Nanobody designs against a phage gp6-like head-tail connector protein

The target is a phage gp6-like head-tail connector protein from Bacillales.

Target sequence: MNSDIITDELLEEFKDRMKISHSAEDESLKKLLFESYEELQDMCGEFSLETSVTGKGLVMERSRYVYNDATEFFEANFKTALMRLGFKNYLATRGISDGGEEV

Starting nanobody, numbered sequentially along the chain: QVQLQESGGGLVQAGDSLRLSCAASGRTSNILAMGWFRQAPGKEREFVAASLSSTIYRDSVKGRFTISRNNAKNTVYLQMNSLKPEDTAVYYCVALVNLDGRGFRFANAELYWGQGTQVTVSS

Predicted structure:
């Protein structure tokens, strides 16, 4: 898949969050971030990593759970955030405003 | 198939309260969310409130409207307090249904609509 979607800036932000100071895993971490992005879009609908603060945050949180071999707990622990993102994206896809001035 | 039956609309004065109800029947096991939309005369339909794992409100109704859900009855309620003339609209119950059966997957969800109930708030 296109590695331009997962920018070096996003990777470094994720590494900072994870307290990873080396580059030995950079390629696998980019793959992990991309796989999280694809899975979350399957669950919640399409969103932009550049404009969706909630979507970006969930990509990093899923990636953290997978990295720590805890993938099966992610959906339950983030169910409310996932459902809010999915519902809002569903409305936006149908041209329906949720009443906010800005997303 | 999901069928939605609304009740509770009417004519009230500004400052009054109303409680809307909507019961879902049919294949209700795949409902991701239930909620309310409204359409004022000459305006587009707009989101009001939804009940899923949490609640979501349109900003203009926060603090005045409360959505609640009785899962055993597959029924959603909208308690509307401190009503204003700008709340005048046809209120539609909605249910968001997951067609592919994979829990809270939104990619193939479909929105079902009730027939609407009129709420009129006079000054």
């Amino acid at each position: 898949m296109n590695s331009d979607i997962i920018t070096d800036e996003l990777l470094e932000e994720f590494k900072d969050r994870m307290k990873i100071s080396h580059s030995a895993e950079d390629e696998s971490l980019k793959k992990l971030l991309f796989e999280s992005y694809e899975e979350l879009q399957d669950m919640c609908g399409e969103f932009s990593l550049e404009t969706s603060v909630t979507g970006k945050g969930l990509v990093m949180e899923r990636s953290r759970y997978v990295y720590n071999d805890a993938t099966e707990f992610f959906e339950a622990n983030f169910k409310t955030a996932l459902m809010r993102l999915g519902f809002k994206n569903y409305l936006a896809t149908r041209g329906i405003s949720d009443g906010g001035e800005e997303v | 198939q999901v069928q939605l039956q609304e009740s509770g609309g009417g004519l009230v004065q500004a400052g009054d309260s109303l409680r809307l109800s909507c019961a879902a029947s049919g294949r209700t096991s795949n409902i991701l969310a239930m909620g309310w939309f409204r359409q004022a005369p000459g305006k587009e339909r707009e989101f009001v409130a939804a009940s899923l794992s949490s609640t979501i409100y349109r900003d203009s109704v926060k603090g005045r409207f409360t959505i609640s859900r009785n899962n055993a009855k597959n029924t959603v309620y909208l308690q509307m307090n401190s009503l204003k003339p700008e709340d005048t609209a046809v209120y539609y119950c909605v249910a968001l249904v997951n067609l592919d059966g994979r829990g809270f997957r939104f990619a193939n969800a479909e929105l079902y609509w009730g027939q609407g109930t009129q709420v009129t708030v006079s000054s």

Every structure and outcome here comes from computational prediction, and none has been measured.

Design 1. L96Y, in the nanobody's CDR3, is predicted to bind worse than the starting design. The leucine lies against target F87 and Y90, offering a nonpolar surface to their rings. With tyrosine, the complex cannot be placed reliably, so its contacts are unknown. A larger, more rigid side chain may not fit here. The starting design remains the running best.

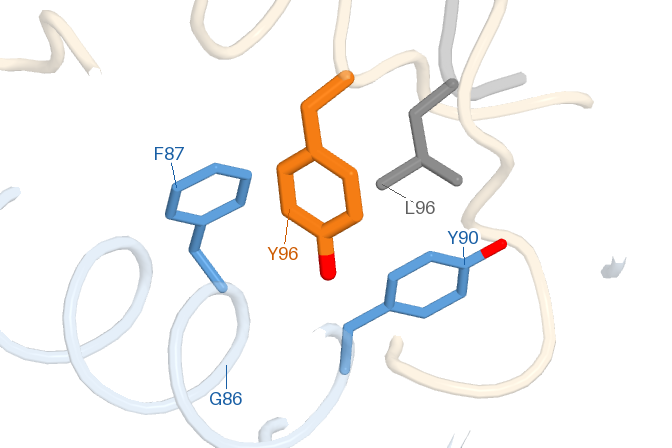
L96Y near target G86, F87 and Y90, with the old side chain in gray, the new one in orange and target residues in blue. Here and below, any dashes link polar atoms that lie close in one sampled model; the description keeps to bonds found in a majority of the models.

Design 2. With L52W in CDR2, computed binding goes down. Binder L52 rests on target M83 and F87, a hydrophobic patch along one face of a helix. Tryptophan is hydrophobic too, but it yields no dependable binding geometry, which suggests that the patch has too little room for an indole ring. Leucine stays.

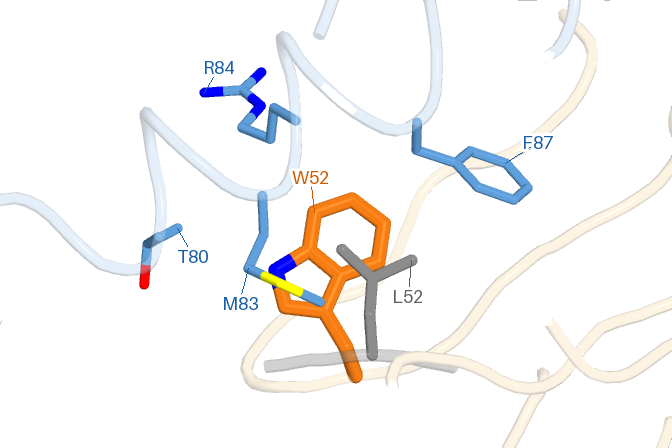
L52W beside target T80, M83, R84 and F87.

Design 3. The CDR3 swap A107P brings a predicted gain. Alanine only grazes target D42, whereas proline settles against target C44 and G45, where a helix gives way to a loop. The ring probably fills a little more space while also restricting the backbone of CDR3 to a useful shape. A107P is carried forward in the new running best.

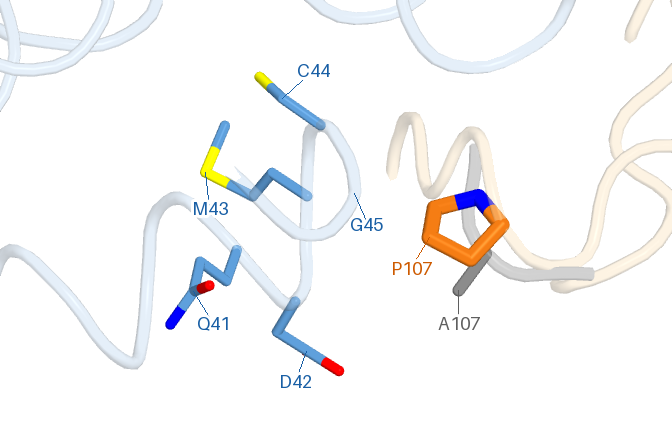
A107P with the target stretch from Q41 to G45.

Design 4. Swapping in A109V, also in CDR3, makes predicted affinity fall sharply. Binder A109 forms a hydrogen bond to target Y90 through its backbone. Valine has the same backbone groups, yet the design has no trustworthy placement on the target. Its branched side chain may crowd the loop or disfavor the conformation that presents that bond. The swap is dropped.

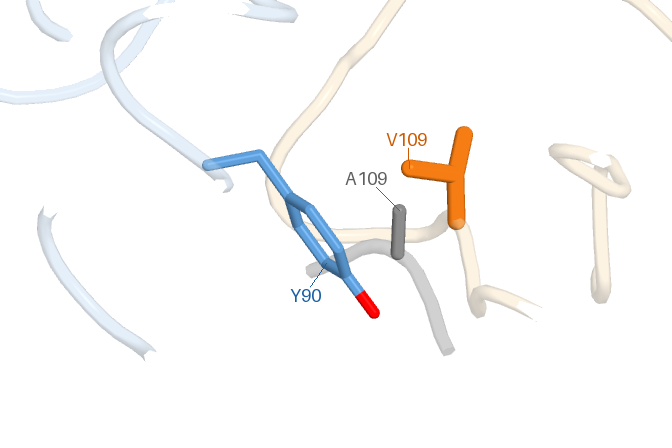
A109V next to target Y90.

Design 5. R105S in CDR3 is predicted to be tolerated, with binding about level with the running best. The arginine forms salt bridges with target E39 and D42 and leans on D42 and M43. Serine gives these up and hydrogen-bonds to the backbone of target D42. The new bond may compensate, or the salt bridges may be worth little, as is common near solvent. The running best keeps arginine.

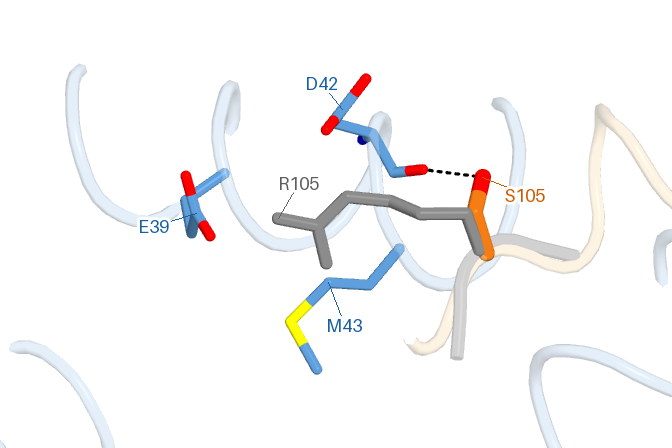
R105S with target E39, D42 and M43.

Design 6. P107K in CDR3 gives a predicted loss. Proline's close fit against target C44 and G45 is replaced by glancing contact between the lysine and target Q41, D42, M43 and G45. Although D42 is acidic, no salt bridge appears. A long, flexible chain seems a poor substitute for the compact ring, and proline is retained.

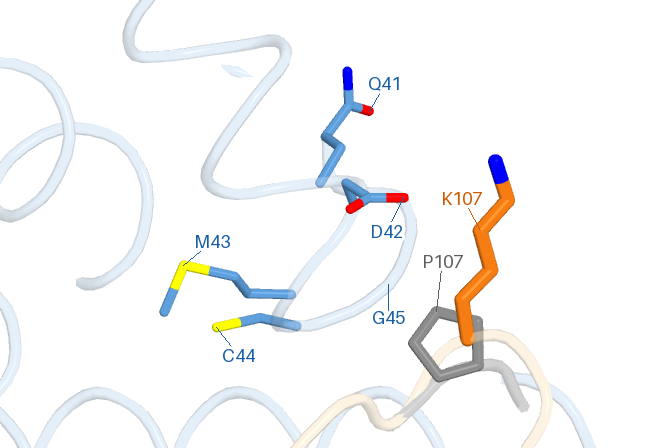
P107K alongside target Q41, D42, M43, C44 and G45.

Design 7. Predicted affinity falls with the CDR2 swap S53M. The serine makes a hydrogen bond to target T80, while methionine lies against target K79 instead. The added nonpolar contact apparently does not repay the loss of a small, well-placed polar group, so serine stays.

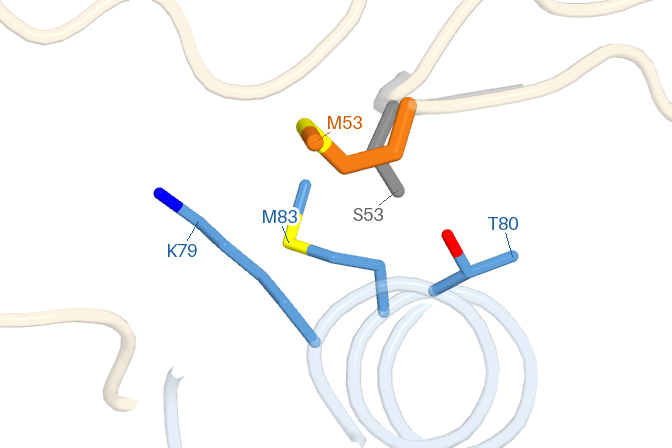
S53M near target K79, T80 and M83.

Design 8. L111Y, toward the end of CDR3, is predicted to be very damaging. Binder L111 holds target Y90 with both a backbone hydrogen bond and side-chain packing. The tyrosine design is modelled too uncertainly to show what replaces them. One plausible reading is that the longer aromatic side chain cannot sit beside Y90 without displacing the backbone as well. The running best is unchanged.

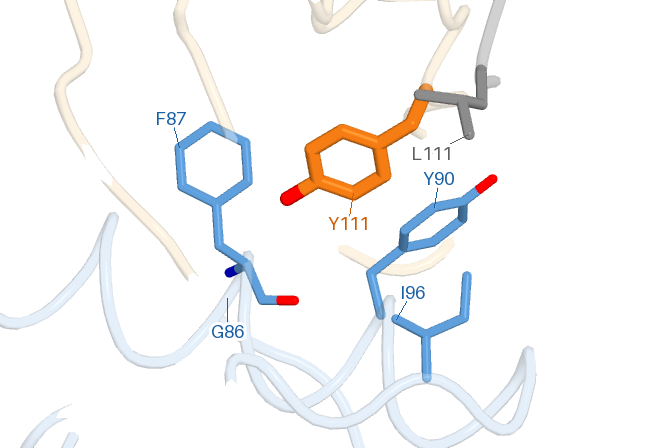
L111Y among target G86, F87, Y90 and I96.

Design 9. R58D reverses a charge in CDR2, and computed binding goes down. Arginine and aspartate alike only brush target D98 and G99 in a loop, so the contacts do not explain the result. Repulsion between the new carboxylate and target D98 is possible, since charges act beyond touching distance. Arginine is kept.

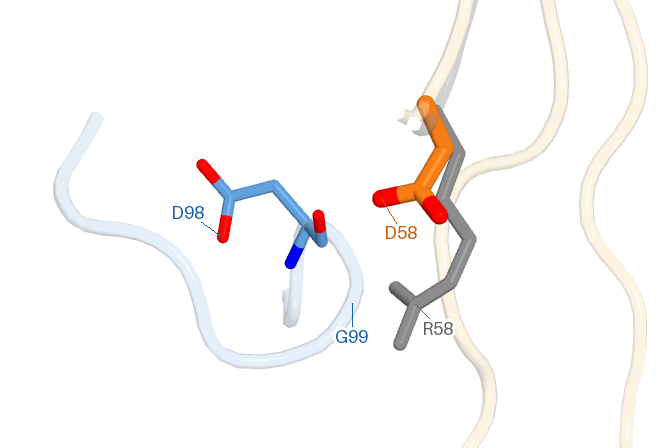
R58D with target D98 and G99.

Design 10. The design carrying L52A in CDR2 is predicted to bind much worse, and it is set aside. Leucine spans target M83 and F87, but alanine reaches only M83. Shortening the side chain probably leaves a gap beside the F87 ring. Together with L52W, this points to a position that needs a particular size, since both a larger and a smaller nonpolar residue do worse.

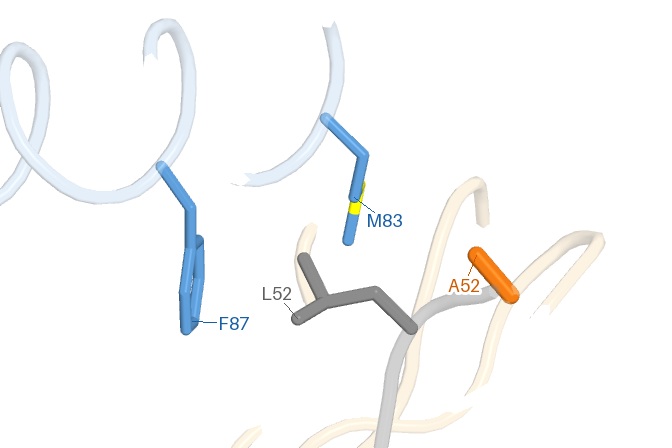
L52A beside target M83 and F87.

Design 11. A50I in CDR2 leads to a predicted loss. Isoleucine meets target F87 just as alanine does, but the surroundings shift: binder L96 loses its contact with F87, and binder S53 gains one with target K79. The extra bulk may nudge the target helix out of its seat, so that a swap in CDR2 costs packing in CDR3. Alanine stays.

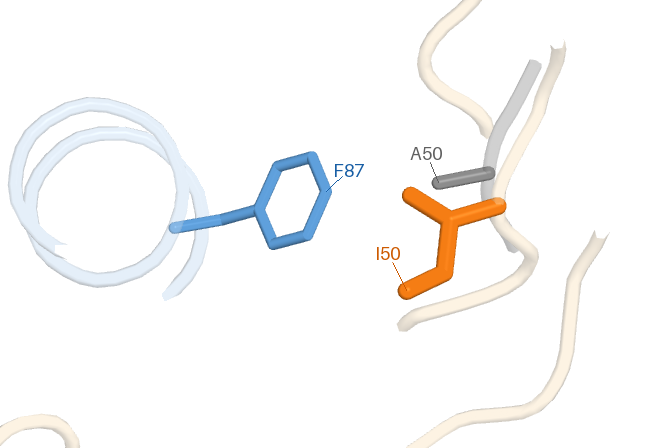
A50I next to target F87.

Design 12. With L96E in CDR3, computed binding goes down steeply. The leucine's contacts are with the aromatic rings of target F87 and Y90, and no reliable complex emerges for glutamate. Burying a carboxylate there without a positive partner would be costly. Since tyrosine also does worse, the position appears to favor a moderately sized aliphatic side chain, and the running best keeps its leucine.

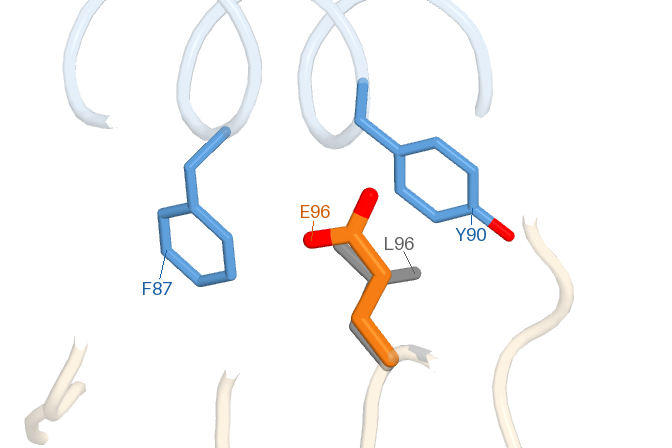
L96E laid onto the earlier design's pose, with target F87 and Y90.

Design 13. P107W in CDR3 produces a large predicted loss. Proline fits against target C44 and G45, whereas the tryptophan design cannot be positioned with any certainty. The indole may be too big for this spot, and any backbone restraint from proline is gone too. Proline stays, having fared better than alanine, lysine and tryptophan.

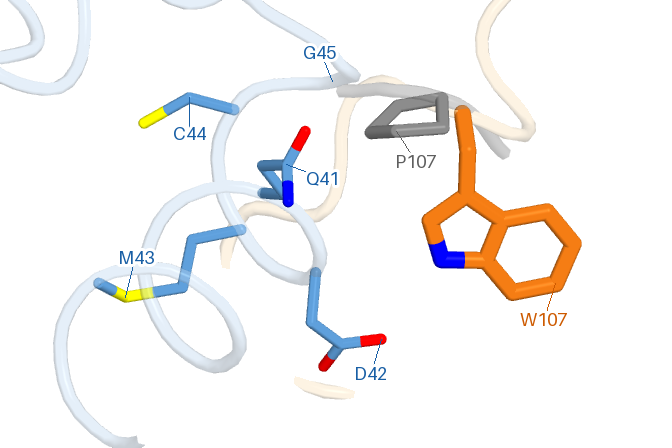
P107W with target residues Q41 through G45.

Design 14. Predicted affinity falls a long way with F106L in CDR3. The phenylalanine lies across target M83, G86 and F87, while its backbone hydrogen-bonds to the backbone of target M43, linking separate helical stretches. The leucine design gives no credible arrangement to inspect. Glycine has no side chain, so target G86 probably leaves a hollow that a flat ring covers better than leucine can. Phenylalanine is retained.

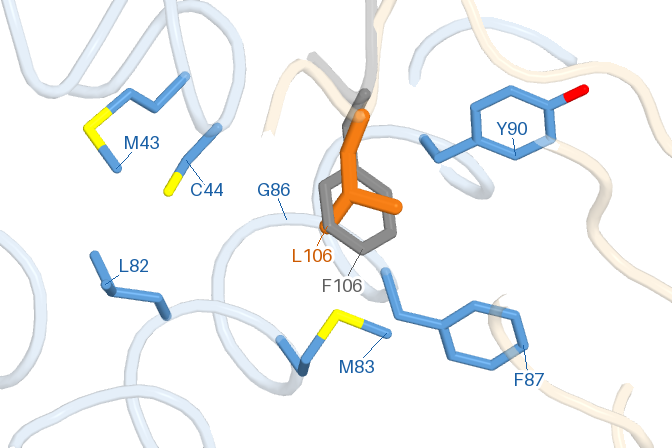
F106L among target M43, C44, L82, M83, G86, F87 and Y90.

Design 15. With F104I in CDR3, predicted affinity rises. Isoleucine keeps the phenylalanine's contacts with target M43, E75 and L82 and adds M83. Elsewhere, binder L32 in CDR1 now meets target M83, while binder R105 loses its packing against target M43 and binder P107 parts from target C44. The smaller, branched side chain may let the loops close more snugly around M83. The running best now carries F104I/A107P.

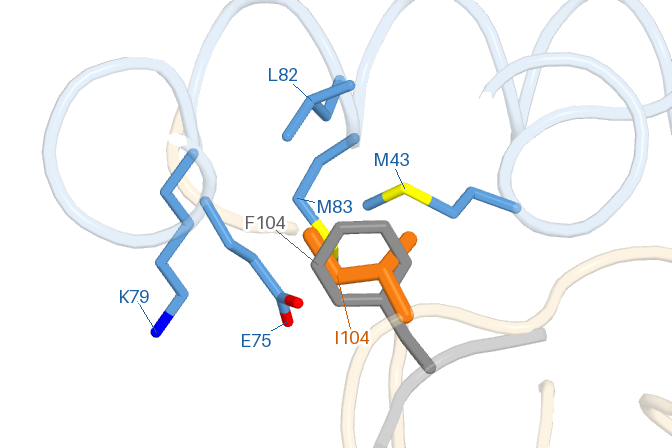
F104I with target M43, E75, K79, L82 and M83.

Design 16. A109V, this time on top of F104I/A107P, is predicted to be severely damaging. Alanine's backbone again bonds to target Y90 in the running best, and the valine design again lacks a dependable binding mode. The same result in both backgrounds suggests a local limit on size or branching, which the swap at binder position 104 does not relieve. Alanine is kept.

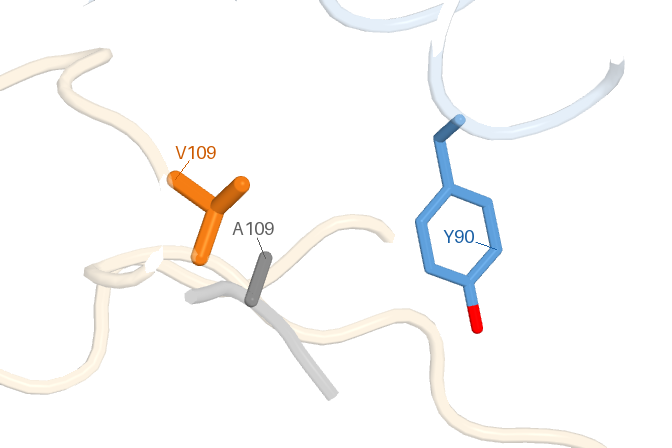
A109V beside target Y90.

Design 17. The CDR2 swap S53V is predicted to bind worse than the running best and is not carried forward. Valine trades the hydrogen bond to target T80 for packing against target K79, T80 and M83. Binder R105 regains contact with target M43, while binder L52 loses contact with target R84. As with methionine, nonpolar contact does not seem to make up for the missing hydroxyl.

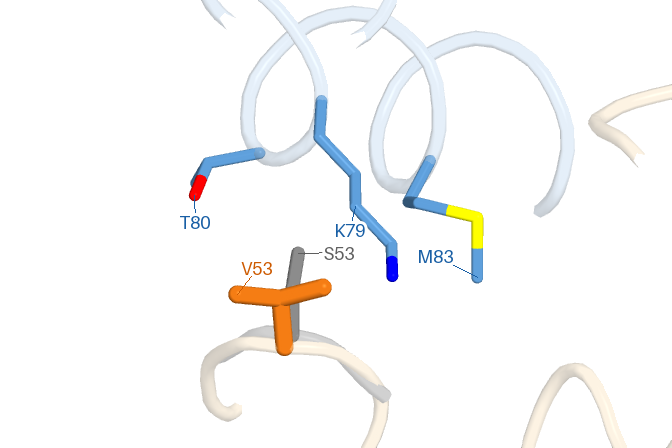
S53V near target K79, T80 and M83.

The best design overall is design 15, F104I/A107P. It is predicted to bind much better than the starting nanobody, although confidence in its modelled interface is only moderate.

Final sequence: QVQLQESGGGLVQAGDSLRLSCAASGRTSNILAMGWFRQAPGKEREFVAASLSSTIYRDSVKGRFTISRNNAKNTVYLQMNSLKPEDTAVYYCVALVNLDGRGIRFPNAELYWGQGTQVTVSS

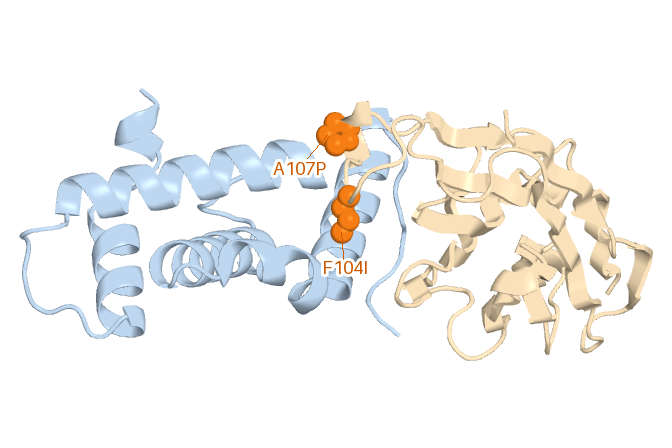
The whole final complex, with the target in pale blue, the nanobody in pale orange and the side chains of F104I/A107P as orange spheres.

The predictions favor a binder that closely fits the target's helical face at M83, G86, F87 and Y90. On the nanobody, that means a phenyl ring at 106, leucines at 52, 96 and 111, and small alanines at 50 and 109. Backbone hydrogen bonds from binder F106 to target M43, and from binder A109 and L111 to target Y90, appear worth preserving, as every swap at those binder positions brings a large predicted loss. Framework F37 and F47 extend the modelled interface to target I96 and L91, respectively, but their importance is untested.

Around that core, the predictions favor compact side chains: isoleucine at binder 104 against target M43, L82 and M83, proline at binder 107 beside target G45, and serine at binder 53 to hydrogen-bond with target T80. The salt bridges of binder R105 look dispensable, at least when serine replaces it, while arginine is preferred to aspartate at binder 58, near the target's acidic loop.

The binder swaps to avoid, on these predictions, are bulky aromatics at 52, 96, 107 or 111, branched residues at 50 or 109, smaller residues at 52 or 106, and nonpolar residues at 53. Acidic side chains at 58 or 96 and lysine at 107 are also disfavored. Matching the shape of this surface appears to matter more than adding hydrophobic bulk.